The target is an amino acid transporter from Bacillales, or possibly one domain of it.

Target sequence: MFPECKKAAGWMDGFERPWFVAGGWAIDLFIGKQTRPHADLEIGIFREDQKALRDQLADWEFRKAVNGSLITWNGEYLNLPVHEIHAVDRVHNQQTEILLSEREEGRWIFRRNFGISCPAAEAILFTEDDIPYLNPQVVLLFKLKARPKDQADFHSARDFLSKEQRYWLKQGIRQMDIHHPWISYL

Starting minibinder: SREEEREMLEQLLANFQSYLARLRQRARDNAGSGNEAYARELEEGIEMAIEQIRKVRAELAKL

A model of the two together, with the target as the first chain:
């Protein structure tokens, strides 16, 4: 049971736009069990839906990440390269990171290389309890630095990936670094 | 096979060349906007795309 992810589903209840759990929690949701401790909860929305997000979380306080610092976000439209929001509900002591994803013409676009994309419908998966989460093929593209926790996430997820997910990820990794060591394991 | 690998690398090279052109266009479109942080990010992307093109060409030369 994923209590942190279920809390997020509560916050986003009634949100009429796509949203999803991201990061290491998305990997664990895909696998169906928690594989390691997670310090942070990350959720995502598409960039064009940022006003709807503020309406949904109207009583929350928002900061945007700019050049490694958190600065108050007063509702101005956030453009690239800004892609990370921190949201706090001080009344109920809740907090989350919120990541802005790119979508163009129905396709999810990888922020770090917009030559890599997939249909938006394939970028978001659902648990049996209808918790939306970012497809691990996409999550793992964000983890190519392969820090120890990224390597653990890759190891945990790899054997659960479908042939289609492995192929898509392999091609995406080649477009980031043709010599990346994960390529040989996919 | 060697031919399958060549075809894959040639497609990858074409993809990087197209991506580099799109990056350069976005950098031109961003010029004068005042968004220096995005300009820096676009320039870093351009440098990375050039390096990947070099790497793919080197792999093709081995075949």
């Amino acid at each position: 049971m994923f209590p942190e992810c279920k809390k997020a589903a509560g916050w986003m209840d009634g949100f009429e736009r796509p949203w999803f759990v991201a990061g290491g929690w998305a990997i664990d949701l895909f696998i169906g069990k928690q594989t390691r401790p997670h310090a942070d909860l990350e959720i995502g929305i598409f960039r064009e839906d940022q006003k709807a997000l503020r309406d949904q979380l109207a009583d929350w306080e928002f900061r945007k990440a700019v050049n490694g610092s958190l600065i108050t976000w007063n509702g101005e439209y956030l453009n690239l390269p800004v892609h990370e929001i921190h949201a706090v509900d001080r009344v109920h002591n809740q907090q989350t990171e919120i990541l802005l994803s790119e979508r163009e013409e129905g396709r999810w676009i990888f922020r770090r290389n917009f030559g890599i994309s997939c249909p938006a419908a394939e970028a978001i998966l659902f648990t049996e309890d209808d918790i939306p989460y970012l497809n691990p093929q996409v999550v793992l593209l964000f983890k190519l630095k392969a820090r120890p926790k990224d390597q653990a996430d890759f190891h945990s997820a790899r054997d659960f990936l479908s042939k289609e997910q492995r192929y898509w990820l392999k091609q995406g990794i080649r477009q980031m670094d043709i010599h990346h060591p994960w390529i040989s394991y996919l | 096979s060697r031919e399958e690998e060549r075809e894959m690398l040639e497609q990858l090279l074409a993809n990087f060349q197209s991506y580099l052109a799109r990056l350069r266009q976005r950098a031109r479109d961003n010029a004068g906007s005042g968004n220096e942080a995005y300009a820096r990010e676009l320039e870093e992307g351009i440098e990375m795309a050039i390096e990947q093109i070099r790497k793919v060409r080197a792999e093709l030369a081995k075949l």

Every structure and binding outcome described here was predicted by computation, not measured.

The first variant was L12G. In the starting design, which served as the initial template, L12 on the binder's first helix packed against the target's R174, Q175 and I178. The model expected binding to fall sharply, and could no longer place the binder with confidence. Glycine has no side chain and tends to destabilize helices, so the mutation probably cost both packing and local structure.

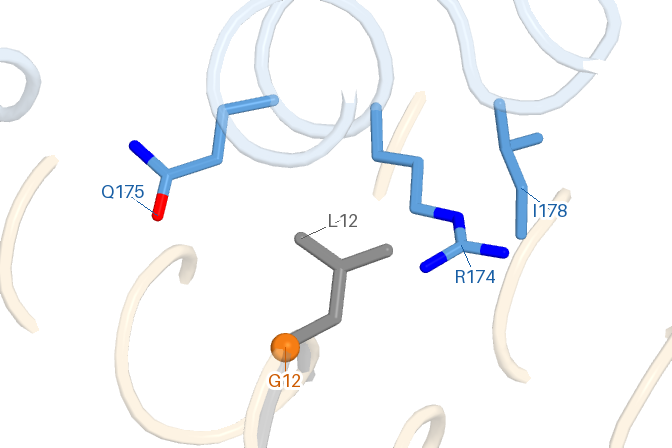
L12G laid onto the template's pose near the target's R174, Q175 and I178, with the old side chain in gray, the new one in orange and target residues in blue. In every panel, a dashed line is a polar contact in that particular model; the description keeps to bonds found in a majority of the models.

K55E changed a lysine on the second helix that formed a salt bridge with the target's D177 and rested against I178 and H179. With K55E in place, predicted binding fell steeply, and no reliable pose emerged. Reversing the charge likely turned an attraction to D177 into a repulsion.

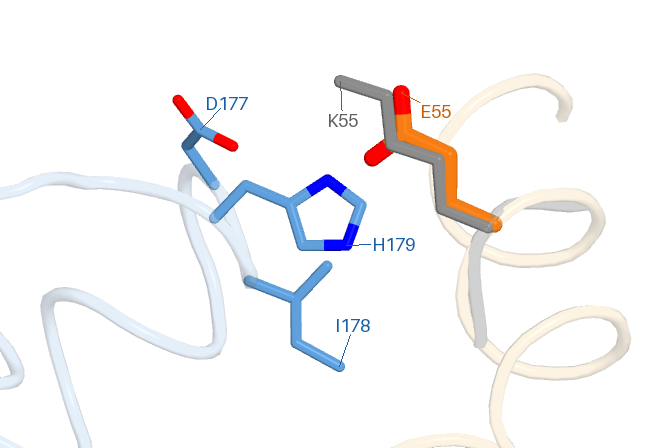
K55E laid onto the template's pose, with the target's D177, I178 and H179.

R22W replaced a first-helix arginine that lay against the target's F114. This variant's computed affinity decreased greatly relative to the template, and its binding pose was uncertain. Tryptophan might seem a natural partner for phenylalanine, but its rigid rings may not have fitted where a flexible arginine did.

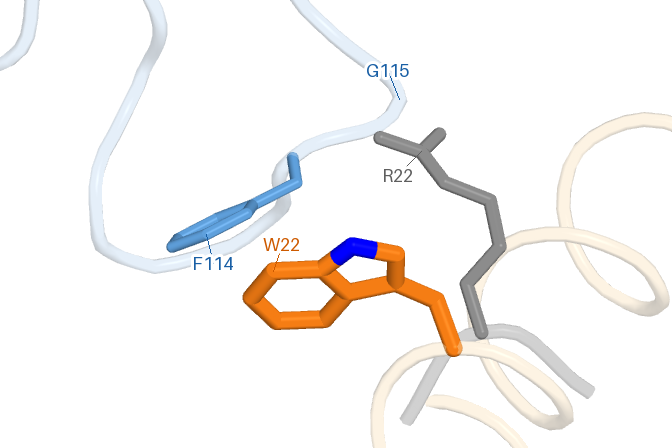
R22W beside the target's F114 and G115.

G45M added a side chain in the second helix, where glycine had made no consistent contact with the target. For this binder, the mutation was predicted to help binding a great deal. The methionine packed against the target's R112. It plausibly filled empty space along the arginine's hydrocarbon stem, and replacing glycine may also have steadied the helix. This variant became the template.

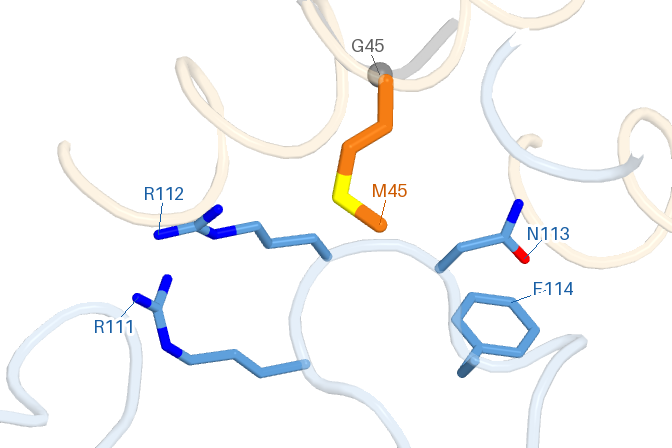
G45M with the target's R111, R112, N113 and F114.

F16S removed a first-helix aromatic ring that leaned on the target's Q175. Compared with the template, it was predicted to enhance affinity. The serine made no lasting contact itself, but the binder's Q52 gained a hydrogen bond to the backbone of the target's R174. Perhaps the ring had kept this polar patch from settling closer. F16S was carried forward alongside G45M.

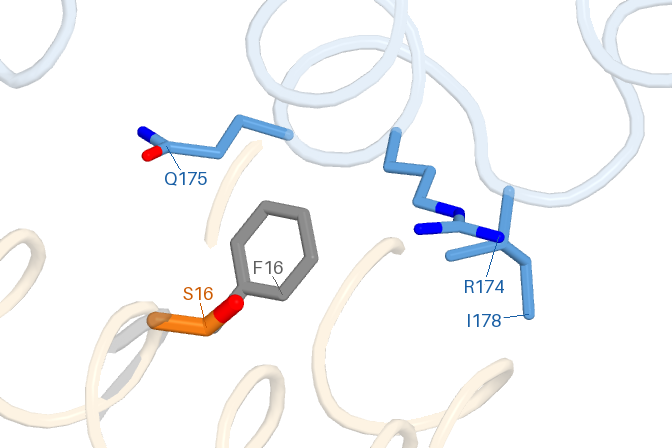
F16S near the target's R174, Q175 and I178.

Next came R26D. In the template, this first-helix arginine formed a salt bridge with the target's E104 and packed against F114. The model expected binding to fall. The aspartate only grazed F114, while the binder's Y19 lost its contact with the target's G115 and the binder's L23 came away from F114. A short, negative side chain probably offered F114 too little surface and sat poorly near E104.

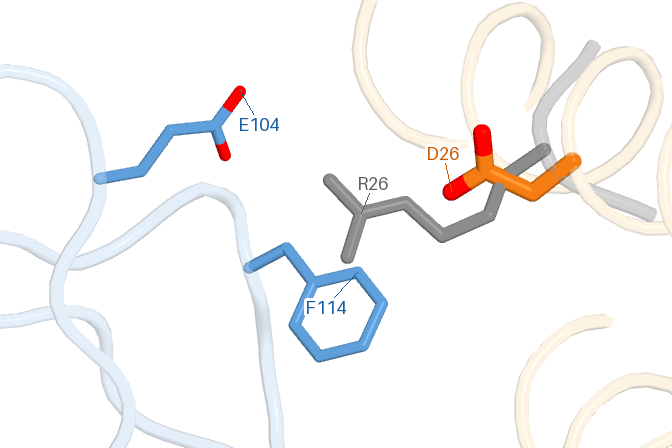
R26D with the target's E104 and F114.

Q52R altered the second-helix glutamine that hydrogen-bonded to the backbone of the target's R174. With Q52R in place, predicted binding stayed about level. The arginine instead packed against the target's M176 and bonded to its backbone, but the binder's K55 lost its salt bridge to D177 and its packing on I178. Gains and losses may have cancelled, and the template was kept.

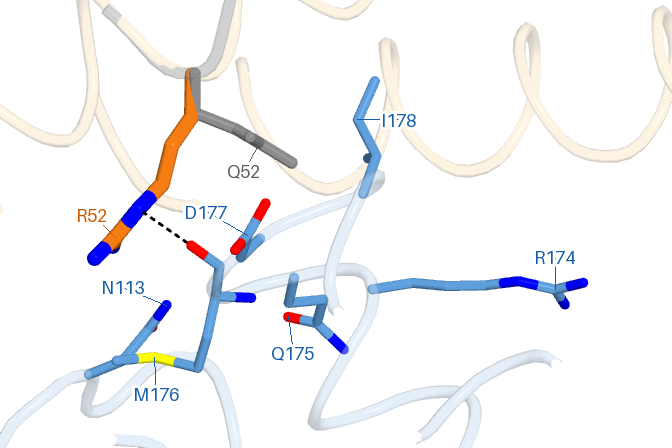
Q52R among the target's N113 and R174 through I178.

L12F put a larger hydrophobic residue in place of the leucine that nestled against the target's R174, Q175 and I178. The variant's modelled affinity decreased relative to the template. Phenylalanine touched the same residues, so the contacts alone did not explain the drop. Taken with L12G, it suggested a site suited to leucine's size and shape.

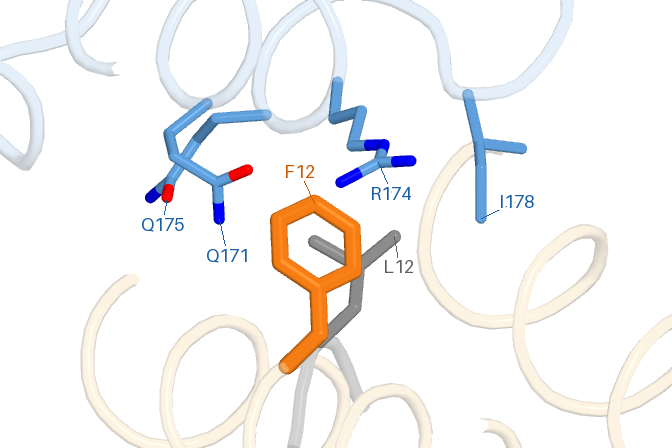
L12F with the target's Q171, R174, Q175 and I178.

Y38V shrank a second-helix tyrosine that covered the target's L80 and P81. The mutation was predicted to hinder binding. Valine scarcely reached either residue. The binder's N35 also lost its hydrogen bond to the L80 backbone, and its R26 lost the salt bridge to E104. Aromatic rings pack well against proline, and this one may have held that end of the binder in position.

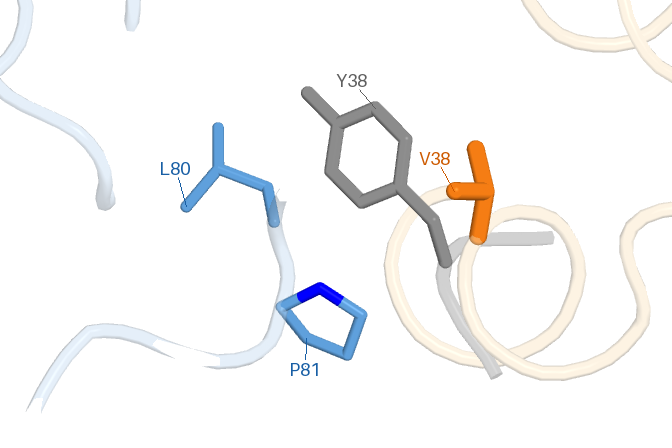
Y38V opposite the target's L80 and P81.

R26K exchanged the arginine that paired with the target's E104 and lay against F114 for another long, positive residue. It was predicted to roughly preserve affinity, and the template stood. Lysine kept the F114 packing but not the salt bridge. That bridge therefore seemed dispensable, and R26D had more likely suffered from its short reach, its negative charge or both.

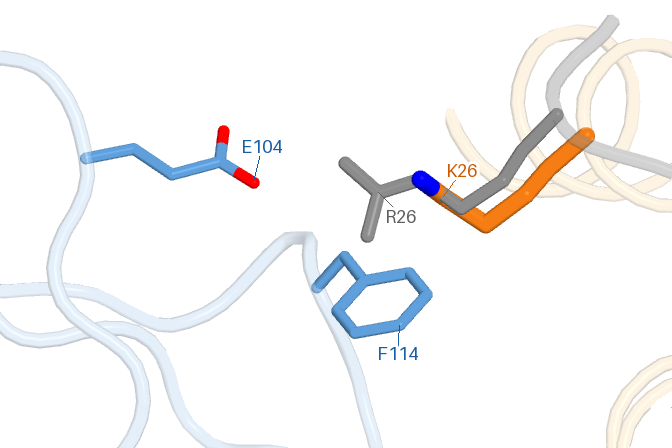
R26K with the target's E104 and F114.

E41R reversed the charge of a second-helix glutamate that only brushed the target's P81 and R111. The model expected binding to hold, and the mutation was not kept. The arginine made just a glancing contact with the target's R112. Charge probably mattered little at so lightly engaged a position.

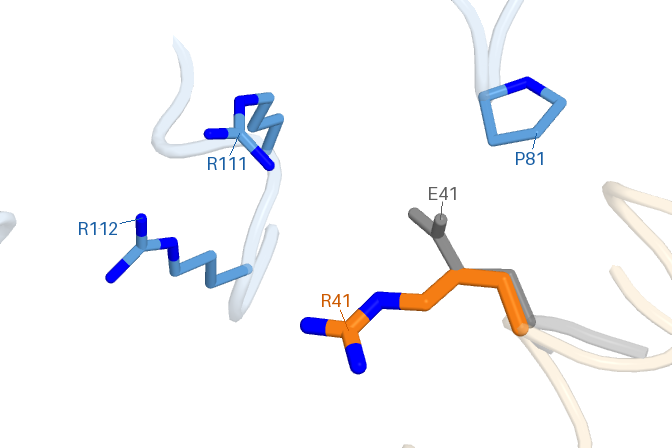
E41R near the target's P81, R111 and R112.

Q52N shortened the glutamine that bonded to the target's R174 backbone by a single carbon. With Q52N in place, predicted binding rose. The asparagine hydrogen-bonded to the backbone of the target's R174, Q175 and I178, and packed against D177. A target helix ends here, and the shorter amide apparently fitted its exposed backbone better than glutamine or arginine had. Q52N joined the template.

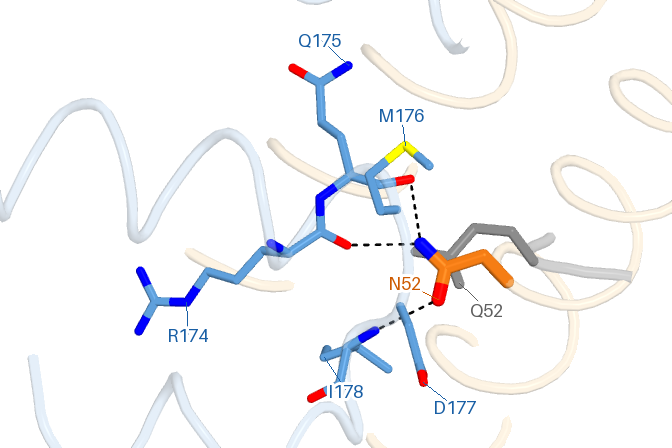
Q52N beside the target's R174 through I178.

R40H replaced a second-helix arginine that had only a faint contact with the target's N67. The variant's computed affinity about matched the template's, and it was set aside. Histidine made no persistent contact, which suggested that the original touch had contributed little.

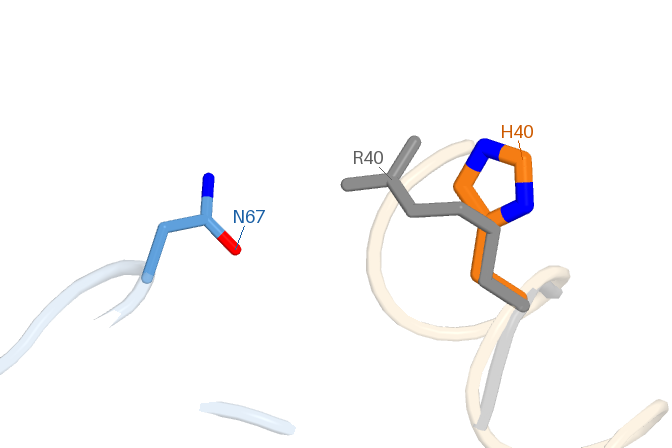
R40H with the target's N67.

E59D shortened a glutamate, late in the second helix, that hydrogen-bonded to the target's H179. For this binder, the mutation was essentially neutral in the predictions. Aspartate kept the bond and also packed against H179, while the binder's M8 picked up a contact with the target's I178. Either acid seemed able to partner the histidine, and the template remained unchanged.

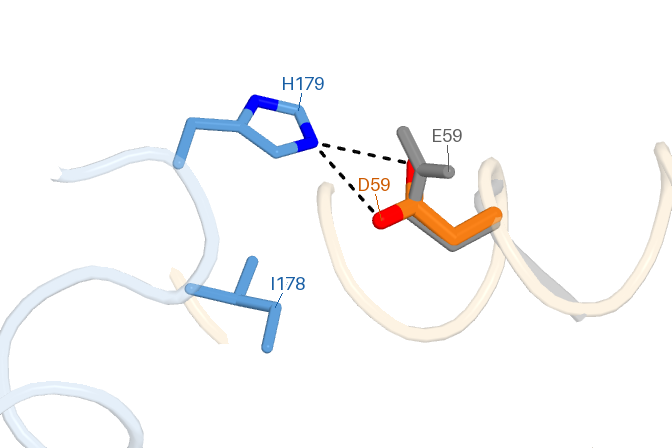
E59D with the target's I178 and H179.

V56Y enlarged a second-helix valine that sat against the target's I178. Compared with the template, it was predicted to reduce affinity. Tyrosine still touched I178 and added a hydrogen bond to the R174 backbone. However, the binder's N52 lost its own bond to that backbone, and the binder's L12 lost contact with Q175 and I178. The ring likely crowded out neighbors that were worth more than its new bond.

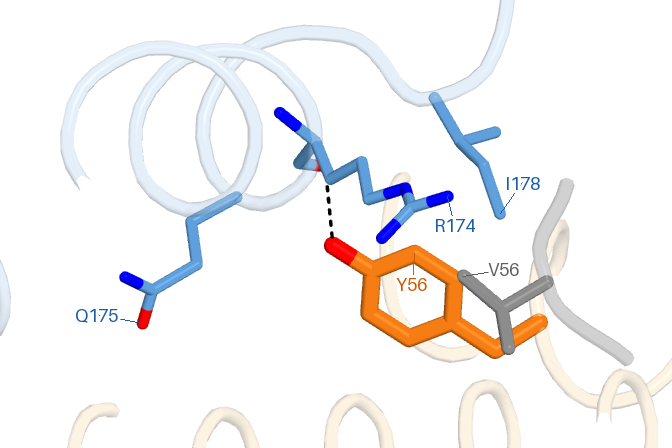
V56Y with the target's R174, Q175 and I178.

The best design overall carried G45M, F16S and Q52N. It had a confidently modelled interface and was predicted to bind far better than the starting design.

Final sequence: SREEEREMLEQLLANSQSYLARLRQRARDNAGSGNEAYARELEEMIEMAIENIRKVRAELAKL

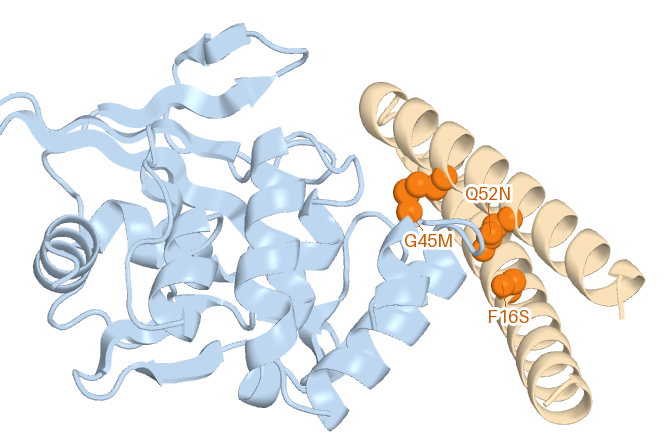
The final complex, with the target in pale blue, the binder in pale orange and the side chains that differ from the start as orange spheres.

The predictions favored a closely fitted binder around the target's R174 through H179. That meant leucine at binder position 12, a compact valine at 56, asparagine at 52 to engage the backbone, lysine at 55 facing D177, and either acid at 59 for H179. At position 16, small, polar serine was preferred to phenylalanine.

Along the target's R112 through F114, they favored long, flexible binder side chains: methionine at 45, arginine or lysine at 26, and arginine over tryptophan at 22. The target's L80 and P81 were better covered by tyrosine than valine at binder position 38, while positions 40 and 41 tolerated the changes tried. The predictions argued against acids at 26 and 55, stripping bulk from 12 or 38, and introducing large rings at 12, 22 or 56.